# Workshop: A Nanobody Against a DUF4440 Domain, Mutation by Mutation

The surface covered here is a mixed one: exposed aromatic rings, a run of prolines, the edge of a strand, and one prominent positive charge. It belongs to a DUF4440 domain-containing protein from Acidobacteriota. The binder is a nanobody, a single antibody domain that reaches its target mainly through three loops, CDR1, CDR2 and CDR3. All structures and binding effects below are computed estimates, still to be confirmed by experiment.

Target sequence: MFAQATDSSSEAELRAAMAERMKANVEGDTEKIASSLADEYLQTDIYGYVQDKTAWLNEYFKPPAELIKAGKFRWETFDEKDVRIRAHGDSAVVIGTLDAKGTGARPDRARHTWVADPSASFSGTLRFTRVYIKRNGKWLLAALHNAVPLPPTAAAK

Starting nanobody: QVQLQESGGGLVQAGGSLRLSCAASGRTDSIKAVGWFRQAPGKEREFVAAILTLNGAANYADSVKGRFTISRDNAKNTVYLQMNSLKPEDTAVYYCAADLGWGFTIEYDYWGQGTQVTVSS

Modelled complex:
């Protein structure tokens, strides 16, 4: 067990890495997002299923990113809030809430992709736990666990 | 494609119990979560309870916590809502809904037709 408080220089570096990843998300910058992930990256989704780096990039990140680059989707809000950082050596746990809203496209959940729809908007809120590791002076995201804040919203109309 | 059919609704005295069933058919192996919702006349549809397929984790609205229990029979593709200590405020049409899920949010893609629950004082 470690009783030591979070290193303030590591916290500043982590917040900078998070800001850089947020910008890359908003811009749909696949290369920057991919370079921000450790090769062994694993994500647990809100249903409890696990994706590796390749699966996450191809199924979750790239579909909306391609629509952003085509000018067919835009994140209006992509905010990470209530962020708490606990760094220890070359590792860190980051907990926060992602609040996102975008326009011009919507998820097509049956086909595991996104479709352009000029009248559509998407909004969602996730609670996240992220594990970062520092390699060669760079903080890489190695693991992510997503949860949905309660109560769940009703989706169908 | 998934079809959902609720059953088990009816008239019950306050303090009584009912068990609702949500039977799923079609592409049932694609279901990642099942939720129960209810709608009383003149009110918006509200969340009651949900259960995840993979690990059975369950969530409840505060108004029903401790009184209602959601469960799943893996072999029968059926989700149950055990409703104990029923109150007149529980009177509503109850809907089950299935999330075939992929994405950042739990959203319900398919809905049943509803079953009426009436709790008399």
């Amino acid at each position: 067990m470690f009783a030591q408080a979070t290193d303030s220089s590591s916290e500043a570096e982590l917040r900078a890495a998070m800001a850089e990843r947020m910008k890359a998300n908003v811009e749909g910058d696949t290369e920057k997002i991919a370079s921000s992930l450790a090769d062994e990256y694993l994500q647990t989704d809100i249903y409890g299923y696990v994706q590796d780096k390749t699966a996450w990039l191809n199924e979750y990140f790239k579909p909306p990113a391609e629509l952003i680059k085509a000018g067919k989707f835009r994140w209006e809000t992509f905010d990470e809030k209530d962020v708490r950082i606990r760094a220890h050596g070359d590792s860190a746990v980051v907990i926060g809430t992602l609040d996102a809203k975008g326009t011009g496209a919507r998820p097509d959940r049956a086909r595991h992709t996104w479709v352009a729809d000029p009248s559509a908007s998407f909004s969602g809120t996730l609670r996240f736990t992220r594990v970062y590791i520092k390699r060669n002076g760079k903080w890489l995201l190695a693991a992510l666990h997503n949860a949905v804040p309660l109560p769940p919203t009703a989706a169908a109309k | 494609q998934v079809q959902l059919q609720e059953s088990g609704g009816g008239l019950v005295q306050a303090g009584g119990s009912l068990r609702l069933s949500c039977a799923a058919s079609g592409r049932t192996d694609s279901i990642k979560a099942v939720g129960w919702f209810r709608q009383a006349p003149g009110k918006e549809r509200e969340f009651v309870a949900a259960i995840l397929t993979l690990n059975g984790a369950a969530n409840y609205a505060d108004s029903v916590k401790g009184r209602f229990t959601i469960s799943r029979d893996n072999a029968k593709n059926t989700v149950y809502l055990q409703m104990n200590s029923l109150k007149p405020e529980d009177t509503a049409v109850y809907y089950c809904a299935a999330d075939l899920g992929w994405g950042f949010t739990i959203e319900y893609d398919y809905w049943g037709q509803g079953t009426q629950v009436t709790v008399s004082s």

Residues are numbered sequentially along each chain, not by an antibody scheme.

In the starting model, the binder's Lys32 (CDR1) and Leu52 and Leu54 (CDR2) gather around the target's Tyr47, Gly48 and Tyr49. CDR3 does most of the remaining work. Its Asp99 and Asp109 form salt bridges with the target's Arg109, Trp102 lies among Tyr60, Pro107, His112, Thr113 and Trp114, and Phe104 meets Phe122 and Leu126. The starting nanobody is the first working design, and a variant replaces it only if predicted to bind better.

## 1. Lysine at position 54

Problem: Leu54 sits in CDR2, against the target's Gly48 and Tyr49. Would you expect lysine in place of Leu54 to help this binder engage the target?

Solution: No, predicted engagement is about the same, and the working design stays as it was. Lys54 still rests on Tyr49 but leaves Gly48. Probably the carbon chain of lysine stands in for much of leucine's greasy contact, while its charge finds no partner.

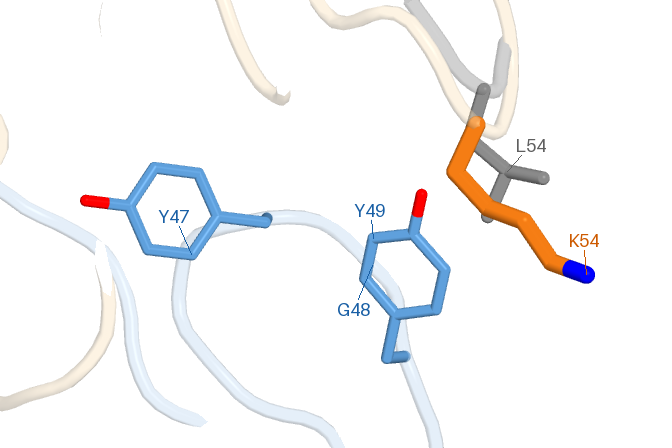
Close-up of lysine (orange) in place of Leu54 (gray), with the target's Tyr47, Gly48 and Tyr49 in blue. Only one of the repeated predictions is pictured each time, with dashes for its possible hydrogen bonds; the text follows the consensus of the predictions, so the two can differ.

## 2. Phenylalanine at position 102

Problem: Trp102, in CDR3, lies against the target's Tyr60, Pro107, His112, Thr113 and Trp114, and its backbone hydrogen-bonds to Arg109. Relative to the working design, would phenylalanine in place of Trp102 be expected to raise or lower binding?

Solution: Neither; predicted binding is about level, and Trp102 stays. Phe102 keeps most of the same neighbors and adds Glu59, but loses Pro107 and the backbone bond. A likely reason is that one aromatic ring replaces another, preserving the character of the contact.

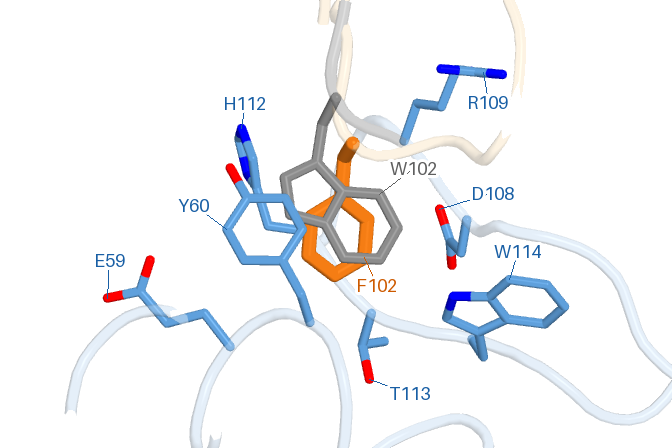
Close-up of phenylalanine in place of Trp102, with the target's Glu59, Tyr60, Asp108, Arg109, His112, Thr113 and Trp114.

## 3. Phenylalanine at 105 with valine at 106

Problem: Two neighboring CDR3 residues change together. Thr105 touches the target through its backbone, which hydrogen-bonds to Tyr47 and Arg109. Ile106 sits against Ile46, Tyr47 and Val148. Would phenylalanine in place of Thr105, plus valine in place of Ile106, likely compromise the hold of the binder on the target?

Solution: Unlikely; the hold is predicted to be better, and both mutations enter the working design. Phe105 now lies along the target strand from Phe122 to Leu126, while Val106 keeps only Tyr47. The broad new aromatic contact may be what helps, though the pair was modelled together and neither mutation can claim the gain alone.

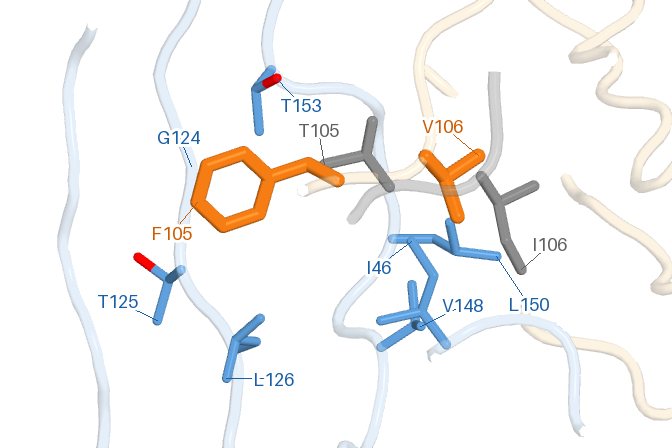
Close-up of phenylalanine in place of Thr105 and valine in place of Ile106, with the target's Ile46, Gly124, Thr125, Leu126, Val148, Leu150 and Thr153.

## 4. Aspartate at position 107

Problem: In the working design, Glu107 of CDR3 holds the target's Arg109 twice, by a salt bridge and by a backbone hydrogen bond. In the computational model, does aspartate in place of Glu107 tighten or loosen the complex?

Solution: Neither; the modelled complex ranks about the same, and Glu107 stays. The shorter Asp107 makes only slight contact with Arg109. The binder's Asp99 and Asp109 also pair with that arginine, which may be why the loss costs so little.

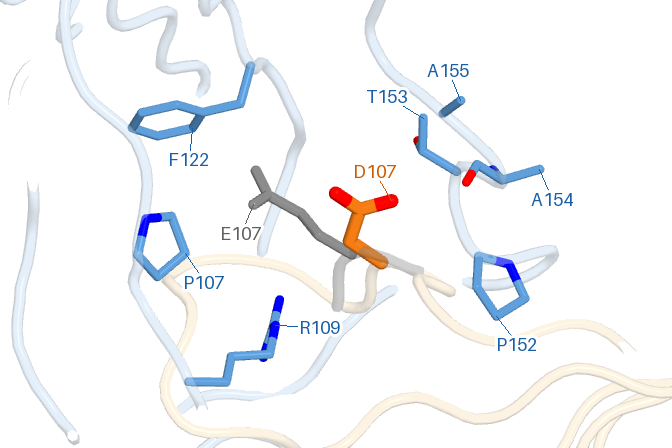
Close-up of aspartate in place of Glu107, with the target's Pro107, Arg109, Phe122, Pro152, Thr153, Ala154 and Ala155.

## 5. Arginine at position 101

Problem: Gly101 in CDR3 has no side chain to offer, but its backbone hydrogen-bonds to the target's Arg109. Label the variant with arginine in place of Gly101 as gain, loss, or neutral with respect to binding.

Solution: Loss, and a large one by prediction; Gly101 stays. The model cannot place Arg101 with any confidence, so its contacts are unknown. A plausible reason is that a bulky, positively charged side chain arrives close to an arginine of the same charge.

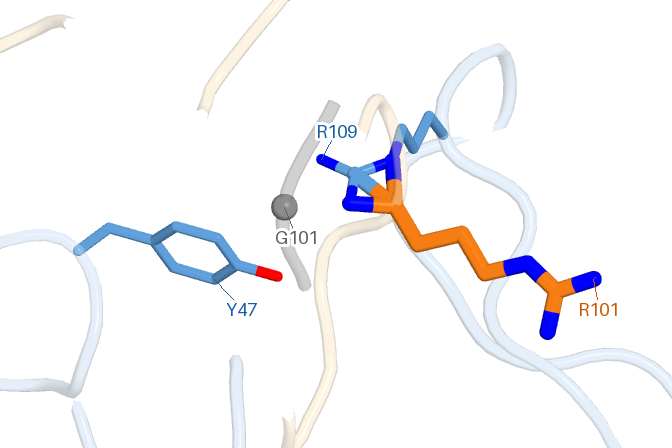
Close-up of arginine in place of Gly101, with the target's Tyr47 and Arg109.

## 6. Glutamine at position 106

Problem: Val106, brought in alongside Phe105, sits against the target's Tyr47. Explain how glutamine in place of Val106 changes binding.

Solution: It leaves predicted binding about as it is, and valine is kept. Gln106 reaches Ile46 and Val148 as well as Tyr47, and the binder's Ala33 also comes to rest on Tyr47. The extra reach may be offset by setting a polar side chain among largely greasy neighbors.

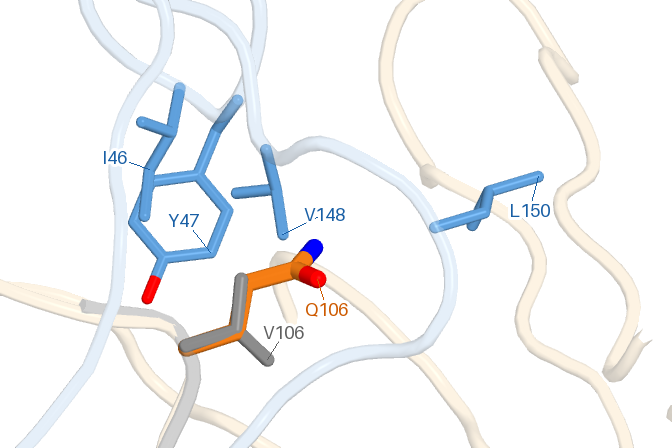
Close-up of glutamine in place of Val106, with the target's Ile46, Tyr47, Val148 and Leu150.

## 7. Proline at 107 with threonine at 109

Problem: Glu107 and Asp109, both in CDR3, each form a salt bridge with the target's Arg109. Glu107 adds a backbone hydrogen bond, and Asp109 also lies against the arginine. Would you expect proline in place of Glu107, together with threonine in place of Asp109, to help this binder engage the target?

Solution: No, it should hinder engagement severely, according to the model, and both acids stay. The whole pose shifts. Pro107 grazes Tyr47, Pro152 and the alanines at 154 to 156, Thr109 moves onto Pro107 of the target, and the binder's Asp99 loses its own salt bridge. Removing two negative charges facing an arginine is a likely cause, but the pair does not show which change matters more.

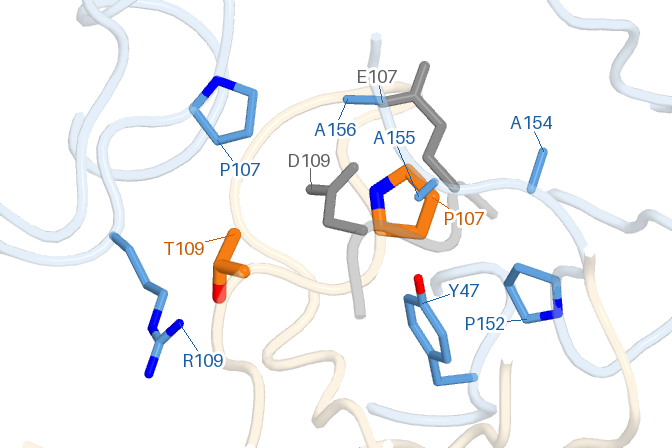
Close-up of proline in place of Glu107 and threonine in place of Asp109, with the target's Tyr47, Pro107, Arg109, Pro152, Ala154, Ala155 and Ala156.

## 8. Serine at position 99

Problem: Asp99, at the start of CDR3, hydrogen-bonds to the target's Tyr47, lies against its ring, and forms a salt bridge with Arg109. Relative to the working design, would serine in place of Asp99 be expected to raise or lower binding?

Solution: Neither; predicted binding is about unchanged, and Asp99 stays. Ser99 keeps the hydrogen bond to Tyr47 but gives up the salt bridge. Nearby, Gly101 loses its backbone bond to Arg109, while Trp102 moves onto that arginine. Perhaps the remaining acids, Glu107 and Asp109, satisfy Arg109 well enough.

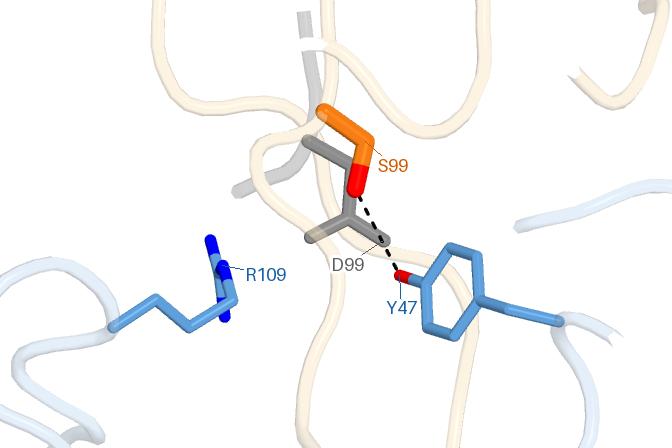
Close-up of serine in place of Asp99, with the target's Tyr47 and Arg109.

## 9. Arginine at 52 with lysine at 107

Problem: Leu52 of CDR2 rests on the target's Tyr47, and Glu107 of CDR3 holds Arg109 by salt bridge and backbone. Would arginine in place of Leu52, combined with lysine in place of Glu107, likely compromise the hold of the binder on the target?

Solution: Yes, likely compromising it badly; neither mutation is kept. Arg52 only grazes Ile46, Lys107 only grazes Tyr47, and the binder's Val106 and Asp109 lose contacts too. Two positive charges join a site already dominated by Arg109, a probable source of repulsion, but the two effects cannot be separated here.

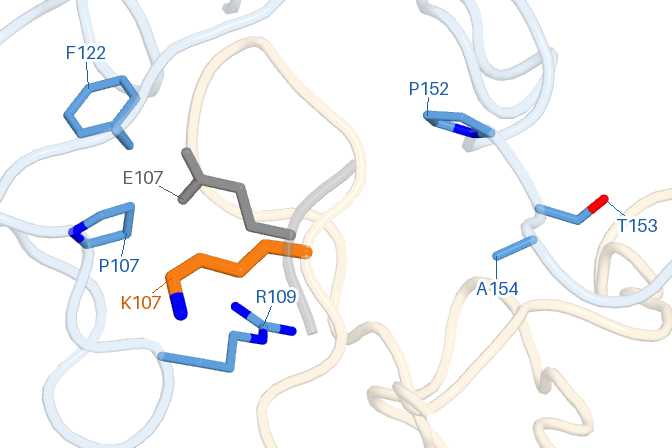
Close-up of lysine in place of Glu107, with the target's Pro107, Arg109, Phe122, Pro152, Thr153 and Ala154.

## 10. Leucine at position 103

Problem: Gly103, in the middle of CDR3, makes only slight contact with the target's Pro107, Arg109 and Trp114. In the computational model, does leucine in place of Gly103 tighten or loosen the complex?

Solution: It loosens the complex, plainly though not drastically, and glycine stays. Leu103 skims Gln43, Ile46, Trp56, Tyr60 and Asn146 without settling on any of them, and neighboring Trp102 loses its contacts with Glu59 and Tyr60. The added bulk probably displaces more than it contributes.

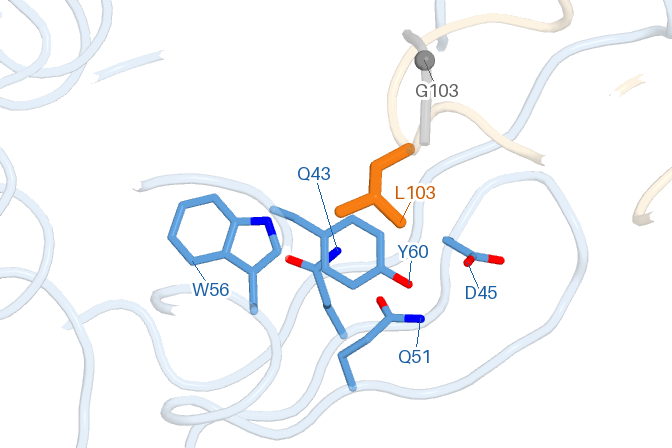
Close-up of leucine in place of Gly103, the old binder laid onto the new pose, with the target's Gln43, Asp45, Gln51, Trp56 and Tyr60.

## 11. Alanine at 101 with tryptophan at 108

Problem: Gly101 offers its backbone to the target's Arg109, and Tyr108, later in CDR3, lies on Pro152. Label the variant with alanine in place of Gly101 and tryptophan in place of Tyr108 as gain, loss, or neutral with respect to binding.

Solution: Loss, again a large one by prediction, and neither mutation is carried forward. Ala101 touches Tyr47 in place of the backbone bond, and Trp108 stays on Pro152. These contacts do not account for so large a drop, and the pairing leaves the responsible mutation unidentified.

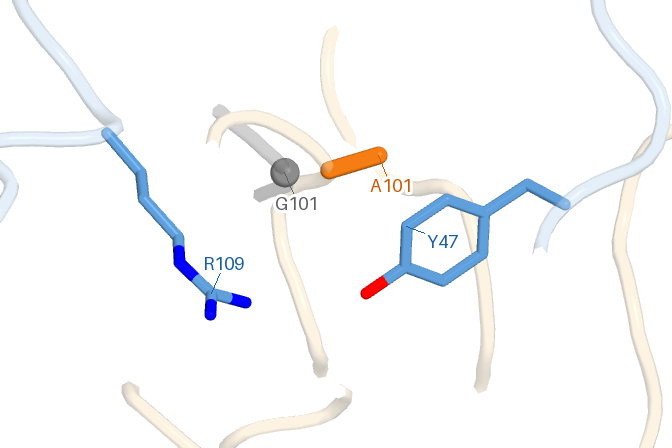
Close-up of alanine in place of Gly101, with the target's Tyr47 and Arg109.

## 12. Tyrosine at position 105

Problem: Phe105 lies along the target strand from Phe122 through Ser123, Gly124 and Thr125 to Leu126. Tyrosine differs from it by a single hydroxyl group. Explain how tyrosine in place of Phe105 changes binding.

Solution: It erodes predicted binding, and phenylalanine stays. Tyr105 keeps Phe122 and picks up Pro107, and its backbone bonds to Tyr47 and Arg109, but it leaves the rest of the strand. The polar hydroxyl may suit this spot less well than a plain ring.

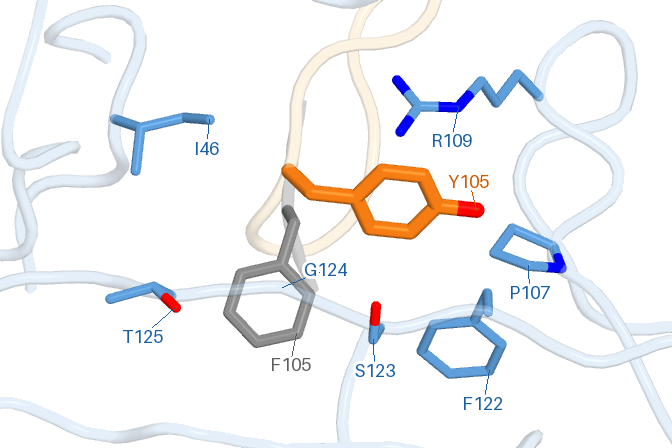
Close-up of tyrosine in place of Phe105, with the target's Ile46, Pro107, Arg109, Phe122, Ser123, Gly124 and Thr125.

## 13. Proline at position 101

Problem: Gly101 still gives the target's Arg109 a backbone hydrogen bond. Would you expect proline in place of Gly101 to help this binder engage the target?

Solution: No, it should hinder engagement strongly, by the model's estimate, and glycine stays. Pro101 has no reliably modelled position. Proline is far more rigid than glycine, so the loop may be unable to take the shape it needs.

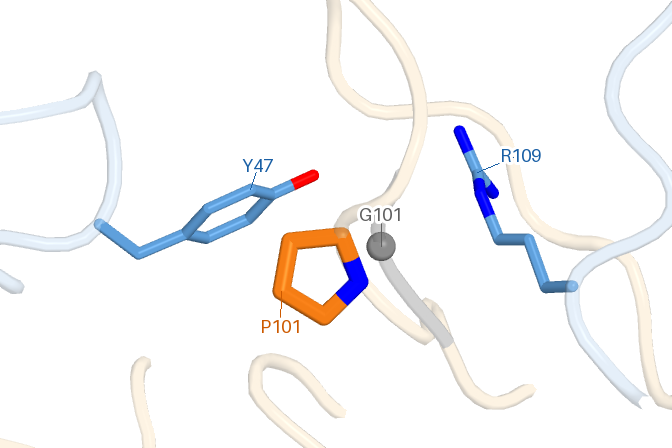
Close-up of proline in place of Gly101, with the target's Tyr47 and Arg109.

## 14. Glycine at position 102

Problem: Trp102 is busy in the working design. Its side chain hydrogen-bonds to the backbone of the target's Glu59 and His112 and lies against Glu59, Tyr60, His112 and Thr113, while its own backbone bonds to Trp114. Relative to the working design, would glycine in place of Trp102 be expected to raise or lower binding?

Solution: Raise it, most likely; the variant is predicted to bind better, and Gly102 joins the working design. Only the backbone bond to Trp114 survives, and Glu107 loses its salt bridge with Arg109. The contacts do not explain this gain; taken alone, they would suggest the opposite.

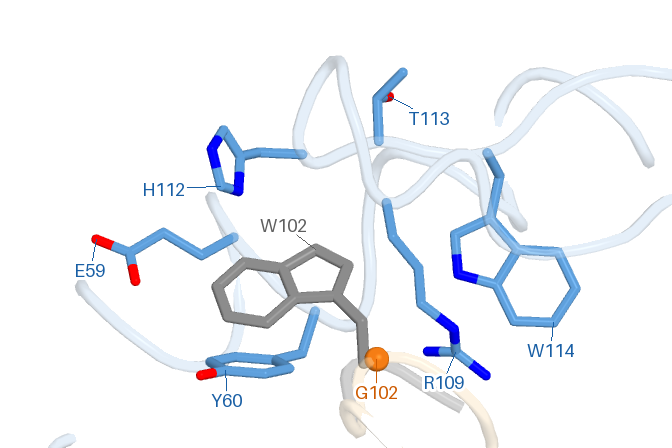
Close-up of glycine in place of Trp102, with the target's Glu59, Tyr60, Arg109, His112, Thr113 and Trp114.

## 15. Asparagine at position 52

Problem: Leu52 of CDR2 rests on the target's Tyr47. Would asparagine in place of Leu52 likely compromise the hold of the binder on the target?

Solution: Yes, likely compromising it heavily, so leucine stays. Asn52 hydrogen-bonds to the backbone of Tyr47, but the greasy contact is gone, and the binder's Val106 leaves Pro152. Swapping a hydrophobic side chain for a polar one beside an aromatic ring is the probable cost.

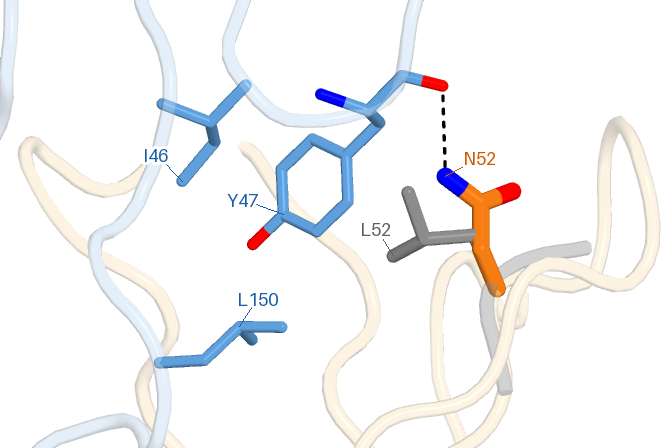
Close-up of asparagine in place of Leu52, with the target's Ile46, Tyr47 and Leu150.

## 16. Threonine at 54 with serine at 101

Problem: Leu54 lies on the target's Gly48 and Tyr49, and Gly101 bonds through its backbone to Arg109. In the computational model, do threonine in place of Leu54 and serine in place of Gly101 tighten or loosen the complex?

Solution: They loosen it greatly, and both original residues stay. Neither new side chain is placed confidently, so the contacts offer no explanation. Other replacements of Gly101 also fare badly, which makes Ser101 a suspect, but this pair cannot settle the matter.

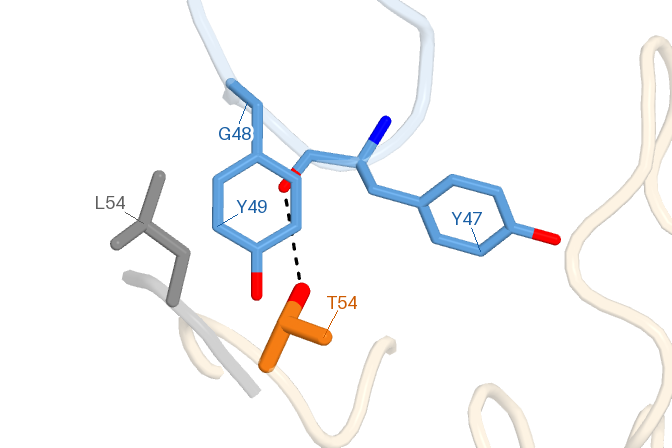
Close-up of threonine in place of Leu54, with the target's Tyr47, Gly48 and Tyr49.

## The design that emerges

The best design carries phenylalanine at 105, valine at 106 and glycine at 102. It is predicted to bind far better than the starting nanobody, with a moderately confident modelled interface.

Final nanobody: QVQLQESGGGLVQAGGSLRLSCAASGRTDSIKAVGWFRQAPGKEREFVAAILTLNGAANYADSVKGRFTISRDNAKNTVYLQMNSLKPEDTAVYYCAADLGGGFFVEYDYWGQGTQVTVSS

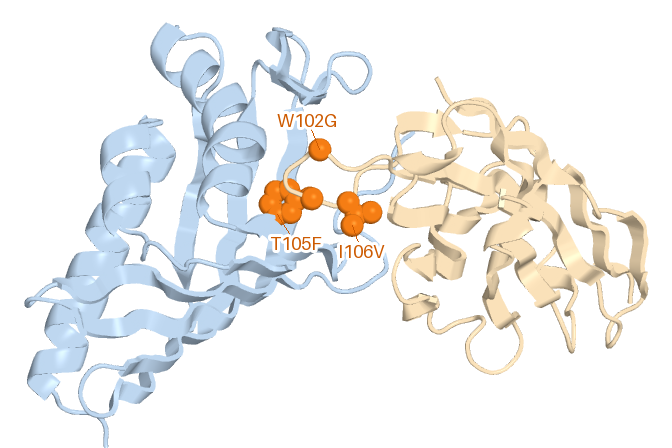
The whole final complex, with the target in pale blue, the binder in pale orange, and the side chains that differ from the start as orange spheres.

## What this target wants from a binder

The predictions favor a hydrophobic side chain at position 52, against the target's Tyr47: asparagine alone is costly there, and arginine appears only in a losing pair. Position 54 is more forgiving, since lysine does about as well as leucine.

In CDR3, the predictions favor a plain aromatic ring at 105, along the strand from Phe122 to Leu126; tyrosine is weaker. Position 106 accepts valine or glutamine.

Glycine is favored at 101, where arginine and proline each fail alone and alanine and serine fail in pairs. The lost backbone bond to Arg109 is not a full explanation, because serine at 99 loses it too without a predicted penalty. Glycine also beats leucine at 103 and tryptophan at 102, although phenylalanine at 102 matches tryptophan.

Arg109 calls for negative charge nearby, but no single acid proves essential: serine at 99 and aspartate at 107 are both tolerated. The change to avoid is stripping or reversing that charge while altering a second contact, as both such pairs are predicted to lose heavily.